# Changing a nanobody against Campylobacter beta-lactamase

The target is beta-lactamase from Campylobacter: MNIMKVTALIGACFFIAGCAQASAQKQVESKTLSVSQDSKIEKLDKECKSGIQASCKDLGDYFYDKLDFKTAARAYDYTCAKFQYLPACLRLAYMFESGKGMDKNLEIAKDIYIRACHSGDKESCKKAQNIK

The starting nanobody, numbered sequentially along its chain, is: DVQLVESGGGLVQAGGSLRLSCAASGFTFDVLEMYWGRQAPGKGREWVSGIRLFGGYPYYADSVKGRFTISRDNAKNTLYLQMNNLKPEDTALYYCARTEDIIDDEDYWGQGTQVTVSS

Predicted complex (target, then binder):
Amino acid sequence: MNIMKVTALIGACFFIAGCAQASAQKQVESKTLSVSQDSKIEKLDKECKSGIQASCKDLGDYFYDKLDFKTAARAYDYTCAKFQYLPACLRLAYMFESGKGMDKNLEIAKDIYIRACHSGDKESCKKAQNIK
Amino acid sequence: DVQLVESGGGLVQAGGSLRLSCAASGFTFDVLEMYWGRQAPGKGREWVSGIRLFGGYPYYADSVKGRFTISRDNAKNTLYLQMNNLKPEDTALYYCARTEDIIDDEDYWGQGTQVTVSS
Repeated sequence: MNIMKVTALIGACFFIAGCAQASAQKQVESKTLSVSQDSKIEKLDKECKSGIQASCKDLGDYFYDKLDFKTAARAYDYTCAKFQYLPACLRLAYMFESGKGMDKNLEIAKDIYIRACHSGDKESCKKAQNIK
Repeated sequence: DVQLVESGGGLVQAGGSLRLSCAASGFTFDVLEMYWGRQAPGKGREWVSGIRLFGGYPYYADSVKGRFTISRDNAKNTLYLQMNNLKPEDTALYYCARTEDIIDDEDYWGQGTQVTVSS
């Protein structure tokens, strides 16, 4: 499997040492921002593989924000199935409800919202009621 | 060692049926998402059908909905694709695949099994 491809033009090992530590300077260079985002994905991936549930969801959020809904759905599906991590399950429910990154399936979305409602998530109670 | 071995392909008349099998080894079968893809001569790879990790829910490409059915048998570490009402445009090398990782674009693929549908 390929890690997310970063062009060789920058070089995988090219880092501005002070730039990573000068996060307040995030608007200084576009390459610095790209390196920071690349490092963030690598950190989240390592944390996710080590069992940190929030980092698995954060990977999903990253790809969702980039409109890579297939990868986002994969991350939420993994996180929900493996850890029953409610925030990831709710993201997965929304993707079933909206048909983003997967076929729309209101039955599955409602089932997830009902389970979340029974665990005390009041917003999910409303969402479940709004699905016929 | 991860291995995916497809079988069940062949030559079939339009309107016919085939059942493909993918024997998996070298990993825990039900931990990662698995799916079927295909590649027609001179074309790119196309996803066909998969089974989500959550709930085991199947999904299908629009071109095969209602004709193809995916299933898995965790006891045998085997993924199946039942293909009914086959059309000449279904002619392709069919391969099973699994996701390697959440963020990797490259999945692990088998060698594939050829399906040829004659008109």

All structures and outcomes here are computer predictions, not laboratory measurements.

1. What does Y57G do in the binder's CDR2? It ranks lower than the starting design, which remains the reference. The tyrosine rests against target I108, and with glycine the binder cannot be placed reliably. This suggests that the ring's hydrophobic contact helps seat the loop.

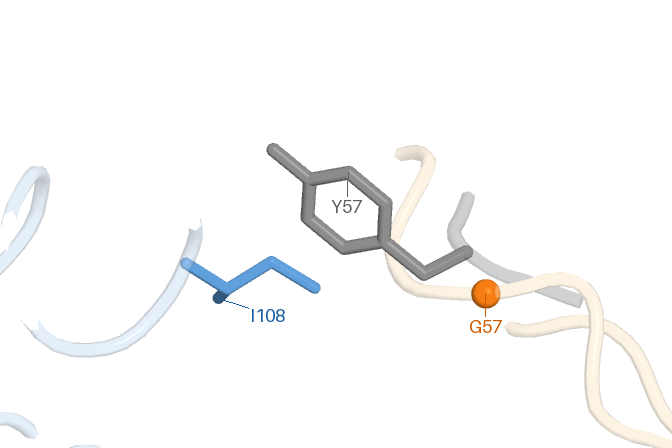
Y57G beside target I108, with the old side chain gray, the new residue orange and the target blue. Each close-up shows one of several predicted models, with close polar atoms joined by dashes; the description keeps to bonds found in a majority of the models.

2. How does I103E in CDR3 fare? It is predicted to diminish binding and is dropped. The isoleucine lies against target D45, L59 and F63, while the variant has no dependable docking position. Glutamate probably suits neither the hydrophobic side chains nor the negative charge of D45.

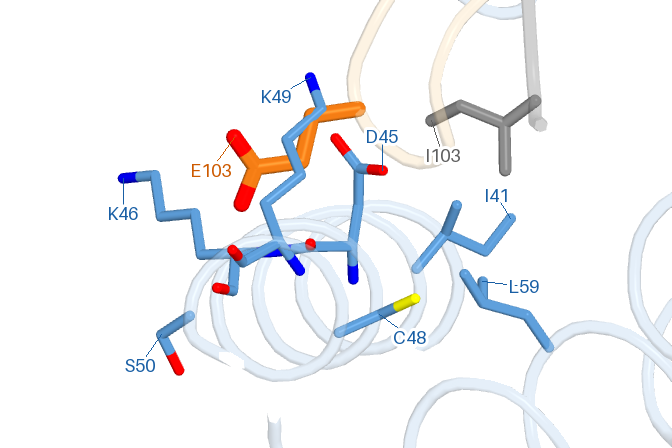
I103E among target I41, D45, K49 and L59.

3. Does T99A in CDR3 make a difference? It ranks about the same, so the reference stands. Alanine only grazes target R74, which the threonine leans on. The binder shifts and its D107 forms a salt bridge with R74, perhaps making up for the loss.

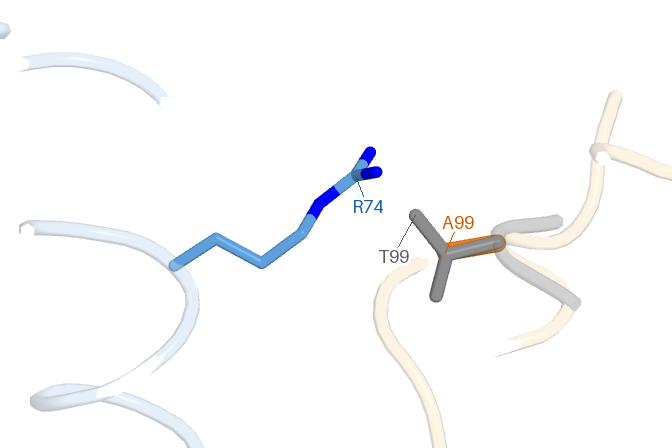
T99A next to target R74.

4. What about lengthening a CDR3 acid with D101E? The change is predicted to be harmless, but is not adopted. Either acid pairs with target K49 while sitting near the like charge of target D45, so the balance of attraction and repulsion appears unchanged.

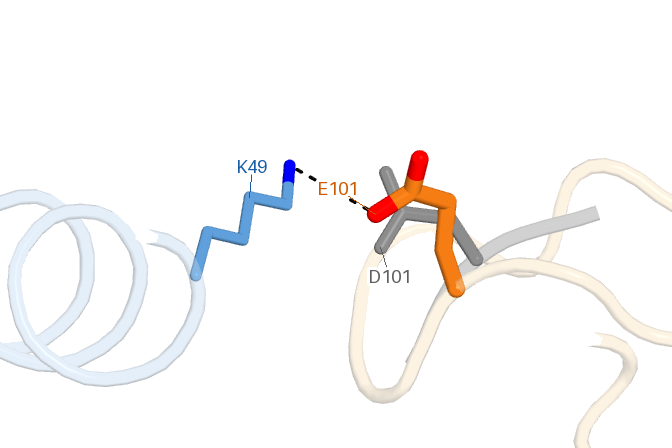
D101E next to target K49.

5. What follows from R52L in CDR2? It is predicted to boost binding greatly, and the variant becomes the reference. Arginine touches target F96 and M102, whereas leucine touches F96 and D77. As the binder resettles, its L53 rests against target D77, its Y57 reaches D111, and its F54 trades L92 for R115. A compact, uncharged side chain probably fits this largely hydrophobic patch better than a long, positive one.

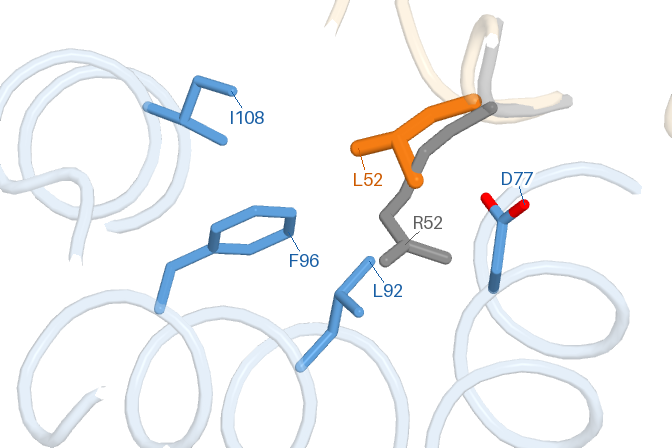
R52L with target D77, L92, F96 and I108.

6. How does G55S, in the same loop, compare? It ranks higher and is carried forward. Glycine only brushes target R115, but serine meets target F96 and hydrogen-bonds to D77 through both backbone and side chain. The binder's Y57 also reaches F96 as its L52 moves from there to R74. A small hydroxyl is a natural partner for aspartate, which may explain the gain.

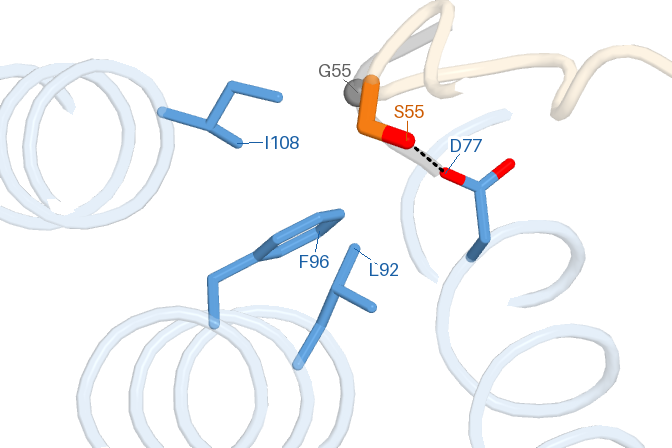
G55S with target D77, L92, F96 and I108.

7. What happens with Y57L in CDR2? Affinity is expected to fall sharply, so tyrosine stays. In the reference it covers target F96, M102 and I108 and hydrogen-bonds to the backbone of D103. Leucine leaves the binder's placement uncertain, suggesting that hydrophobicity alone cannot replace the ring and its hydroxyl.

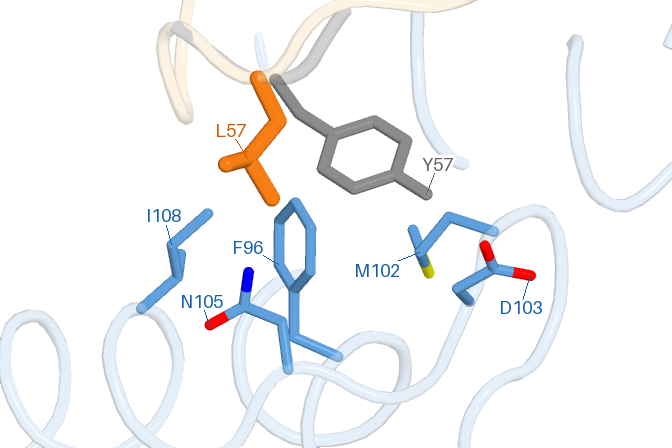
Y57L with target F96, M102, D103 and I108.

8. What comes of combining L53G in CDR2 with T99V and E106F in CDR3? Together they are predicted to be helpful, giving a new reference. Glycine keeps the backbone hydrogen bond to target D77 but gives up A81, and the binder's V31 settles against target A81 and K82. Valine at 99, like threonine, only skims target R74. Position 106 exchanges a salt bridge with target K26 for a faint touch on Q27. Removing the leucine may let CDR1 approach, but no single change can be credited.

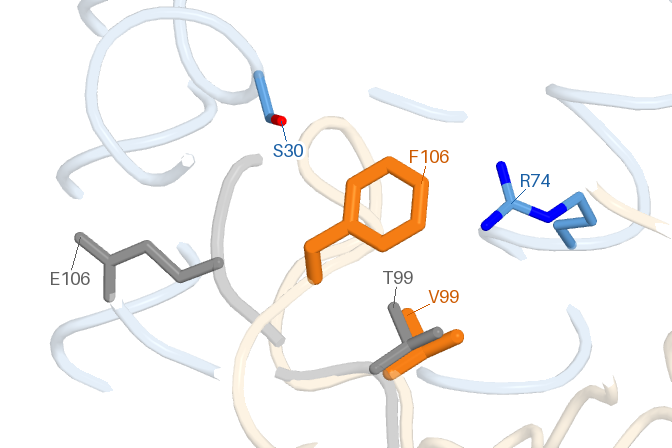
E106F and T99V with target S30 and R74.

9. Where do F54G and Y57G in CDR2, with D104S in CDR3, leave the design? The variant ranks lower and is set aside. Position 54 keeps its backbone bond to target D77 but loses the ring's contacts with D77, C80, A81, I112 and R115. G57 scarcely reaches target F96 and I108, and position 104 remains peripheral. Losing the aromatic rings is the likely cost, despite new framework contacts with target A24, though the changes are not separated here.

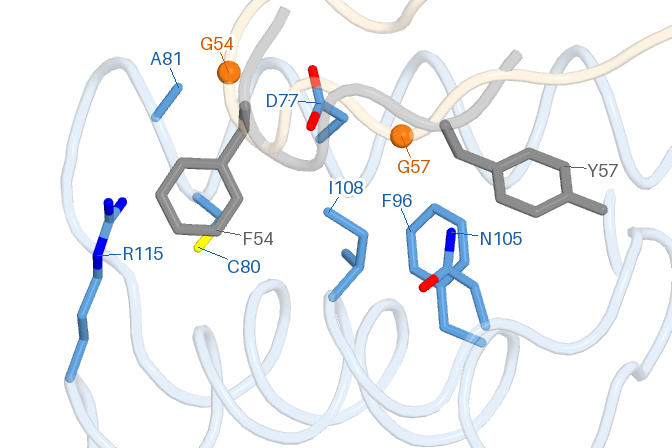
F54G and Y57G with target D77, A81, F96, I108 and R115.

10. Does P58T in CDR2 matter? It is predicted to be harmful, and proline is retained. Neither residue makes lasting contact with the target, so the contacts do not explain the result. Proline may help hold the loop's shape.

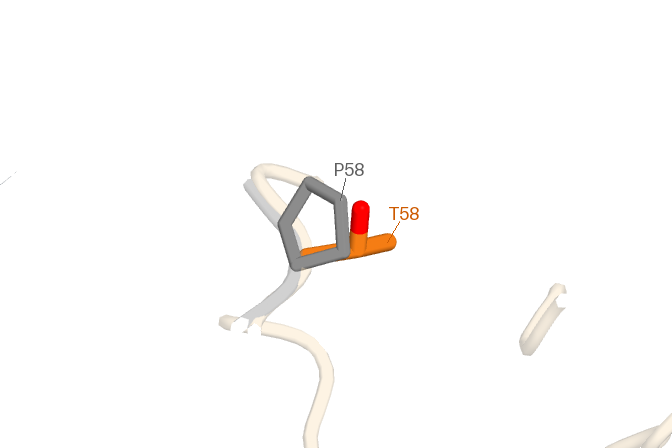
P58T, with no target residue near enough to draw.

11. How does Y57T in CDR2 turn out? It ranks far lower and is discarded. The binder no longer docks with any certainty. Threonine has a hydroxyl, but is probably too short to reach the backbone of target D103 or to span F96, M102 and I108 as tyrosine does.

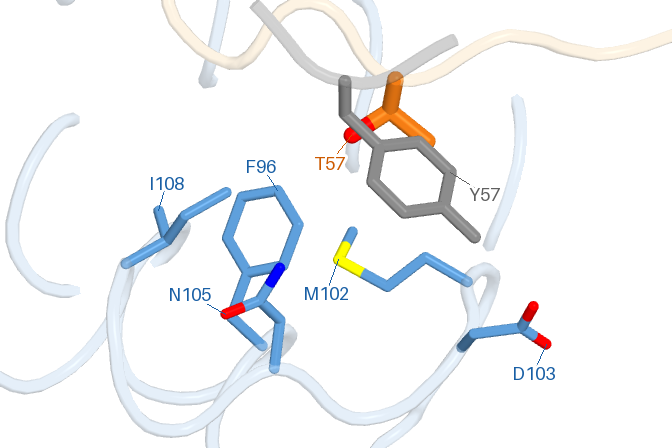
Y57T with target F96, M102, D103 and I108.

12. What if F54G and Y57G come with V99I in CDR3? The combination is expected to reduce affinity, so the reference holds. Isoleucine sits more snugly against target R74, and the binder's R45 and D107 gain hydrogen bonds to target Q27. These apparently cannot offset the missing rings and a lost bond between binder Y59 and the backbone of target G101.

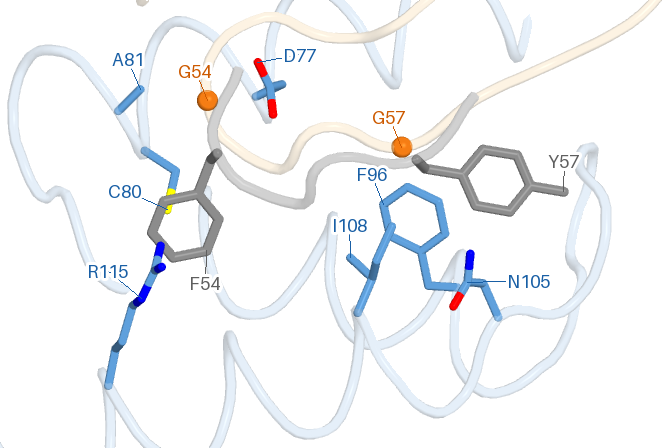
F54G and Y57G with target D77, C80, A81, F96 and I108.

13. What does D104S do alone? Predicted binding is essentially unchanged, and the change is not kept. The aspartate only grazes target Q27 and K31, and serine has no consistent partner, as fits a position on the rim of the interface.

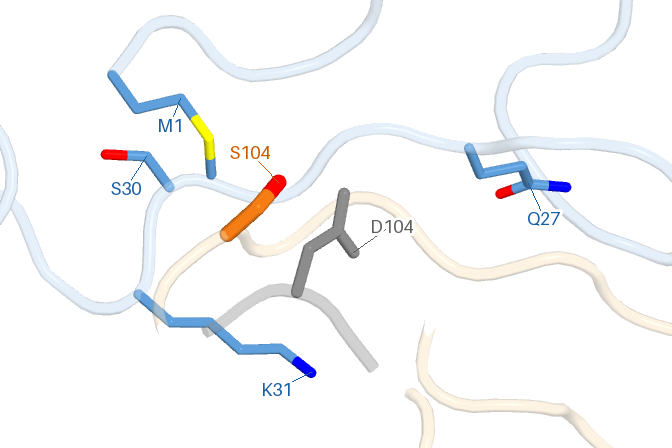
D104S with target Q27, S30 and K31.

14. How does CDR1 respond to V31P? The variant ranks level with the reference, which stays. Valine lies against target A81 and K82, while proline just brushes A81. In the shifted binder, D101 loses both its salt bridge to target K49 and its closeness to D45, and E100 gains a backbone hydrogen bond to target Y78. These effects may cancel.

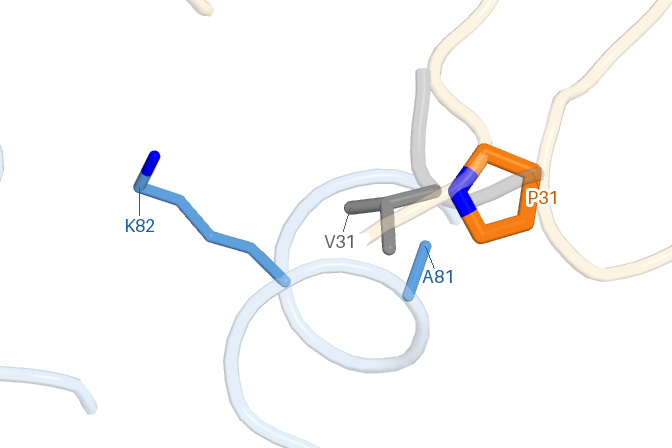
V31P beside target A81 and K82.

15. And D107H in CDR3? It is predicted to be neutral and is not taken up. Aspartate makes only a glancing contact with target Q27 and histidine makes none that persists, so there seems to be little at stake.

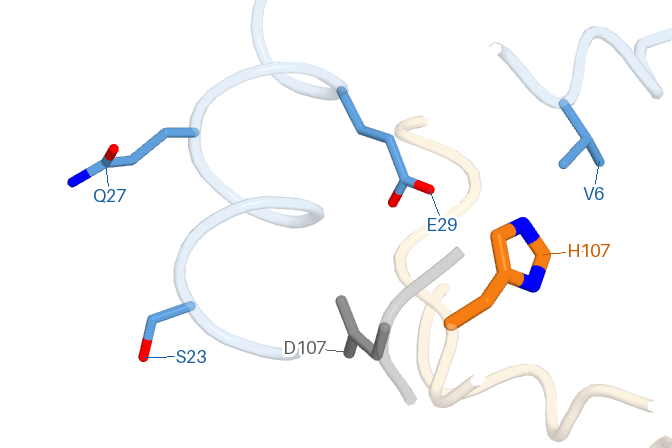
D107H with target S23, Q27 and E29.

16. What is the effect of F54G, P58T and D104S together? They are predicted to diminish binding and are left behind. Glycine again preserves the backbone bond to target D77 while vacating the surface around C80, A81, I112 and R115. Positions 58 and 104 have little or no target contact. Since P58T ranks lower by itself, the decline cannot be assigned to F54G alone.

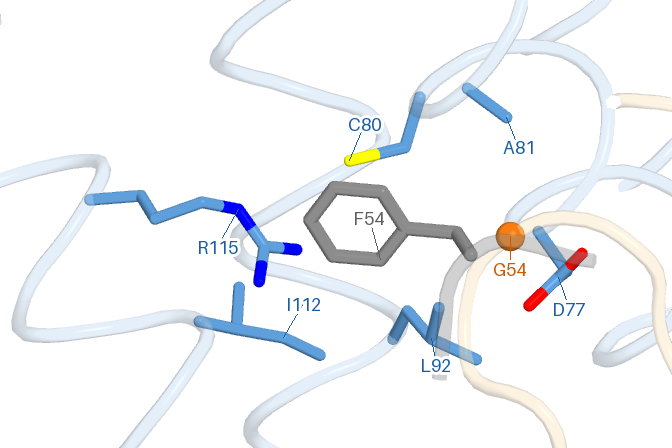
F54G with target D77, C80, A81, I112 and R115.

17. What does reversing a CDR3 charge with D101R bring? Expected affinity stays about the same, so aspartate remains. Aspartate forms a salt bridge with target K49, whereas arginine forms one with neighbouring D45. This part of the target appears to offer a partner for either charge.

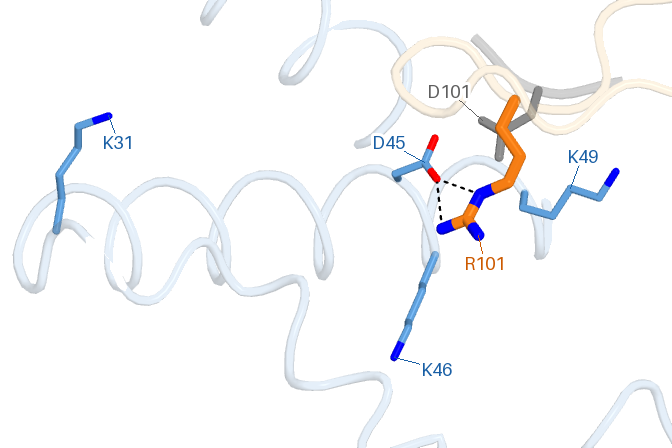
D101R with target K31, D45, K46 and K49.

18. How does Y59Q in CDR2 rank? It ranks lower, and tyrosine is kept. The ring lies against target K70 and M102 and the residue hydrogen-bonds to the backbone of G101, while glutamine holds no stable contact. A flexible amide probably cannot supply the same flat surface and reach.

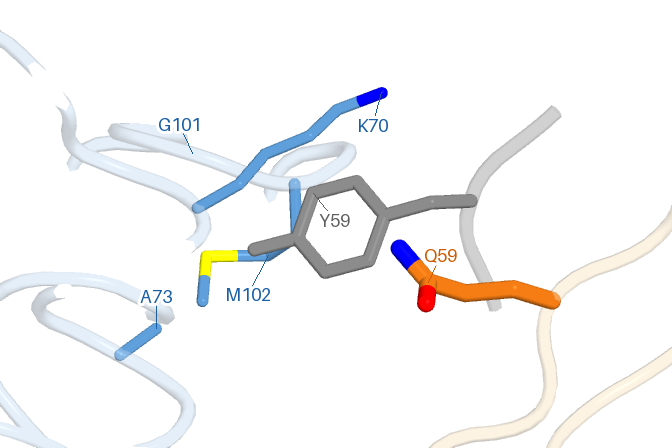
Y59Q with target K70, A73, G101 and M102.

The best design is variant 8, which carries R52L, L53G, G55S, T99V and E106F. It ranks far higher than the start, and its interface is predicted with confidence.

Its sequence is: DVQLVESGGGLVQAGGSLRLSCAASGFTFDVLEMYWGRQAPGKGREWVSGILGFSGYPYYADSVKGRFTISRDNAKNTLYLQMNNLKPEDTALYYCARVEDIIDDFDYWGQGTQVTVSS

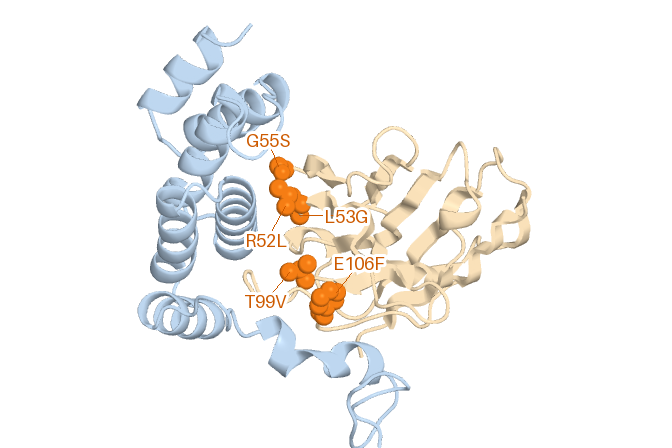
The final complex, with the target pale blue, the binder pale orange and side chains that differ from the start as orange spheres.

What does this target want from a binder? The predictions favor a CDR2 that hydrogen-bonds to target D77 and covers the hydrophobic surface beside it. The backbone of binder positions 53 to 55 and a serine hydroxyl at 55 supply those bonds, and leucine is strongly preferred to arginine at 52. Tyrosines at 57 and 59 combine ring contacts with hydrogen bonds to the backbone of the target's G101 to D103 loop. Phenylalanine at 54 also looks worth keeping, although it is only removed alongside other changes.

In CDR3, the modelled interface rests on binder I102, against target A75 and Y78, and on a hydrophobic I103, against target L33, I41, D45 and F63. Binder position 101 accepts either charge, and 31, 99, 104 and 107 tolerate the single changes tried. The predictions argue against putting an acid at binder position 103, replacing either tyrosine with a smaller, nonaromatic residue, or exchanging P58 for threonine, even though that proline makes no lasting contact with the target.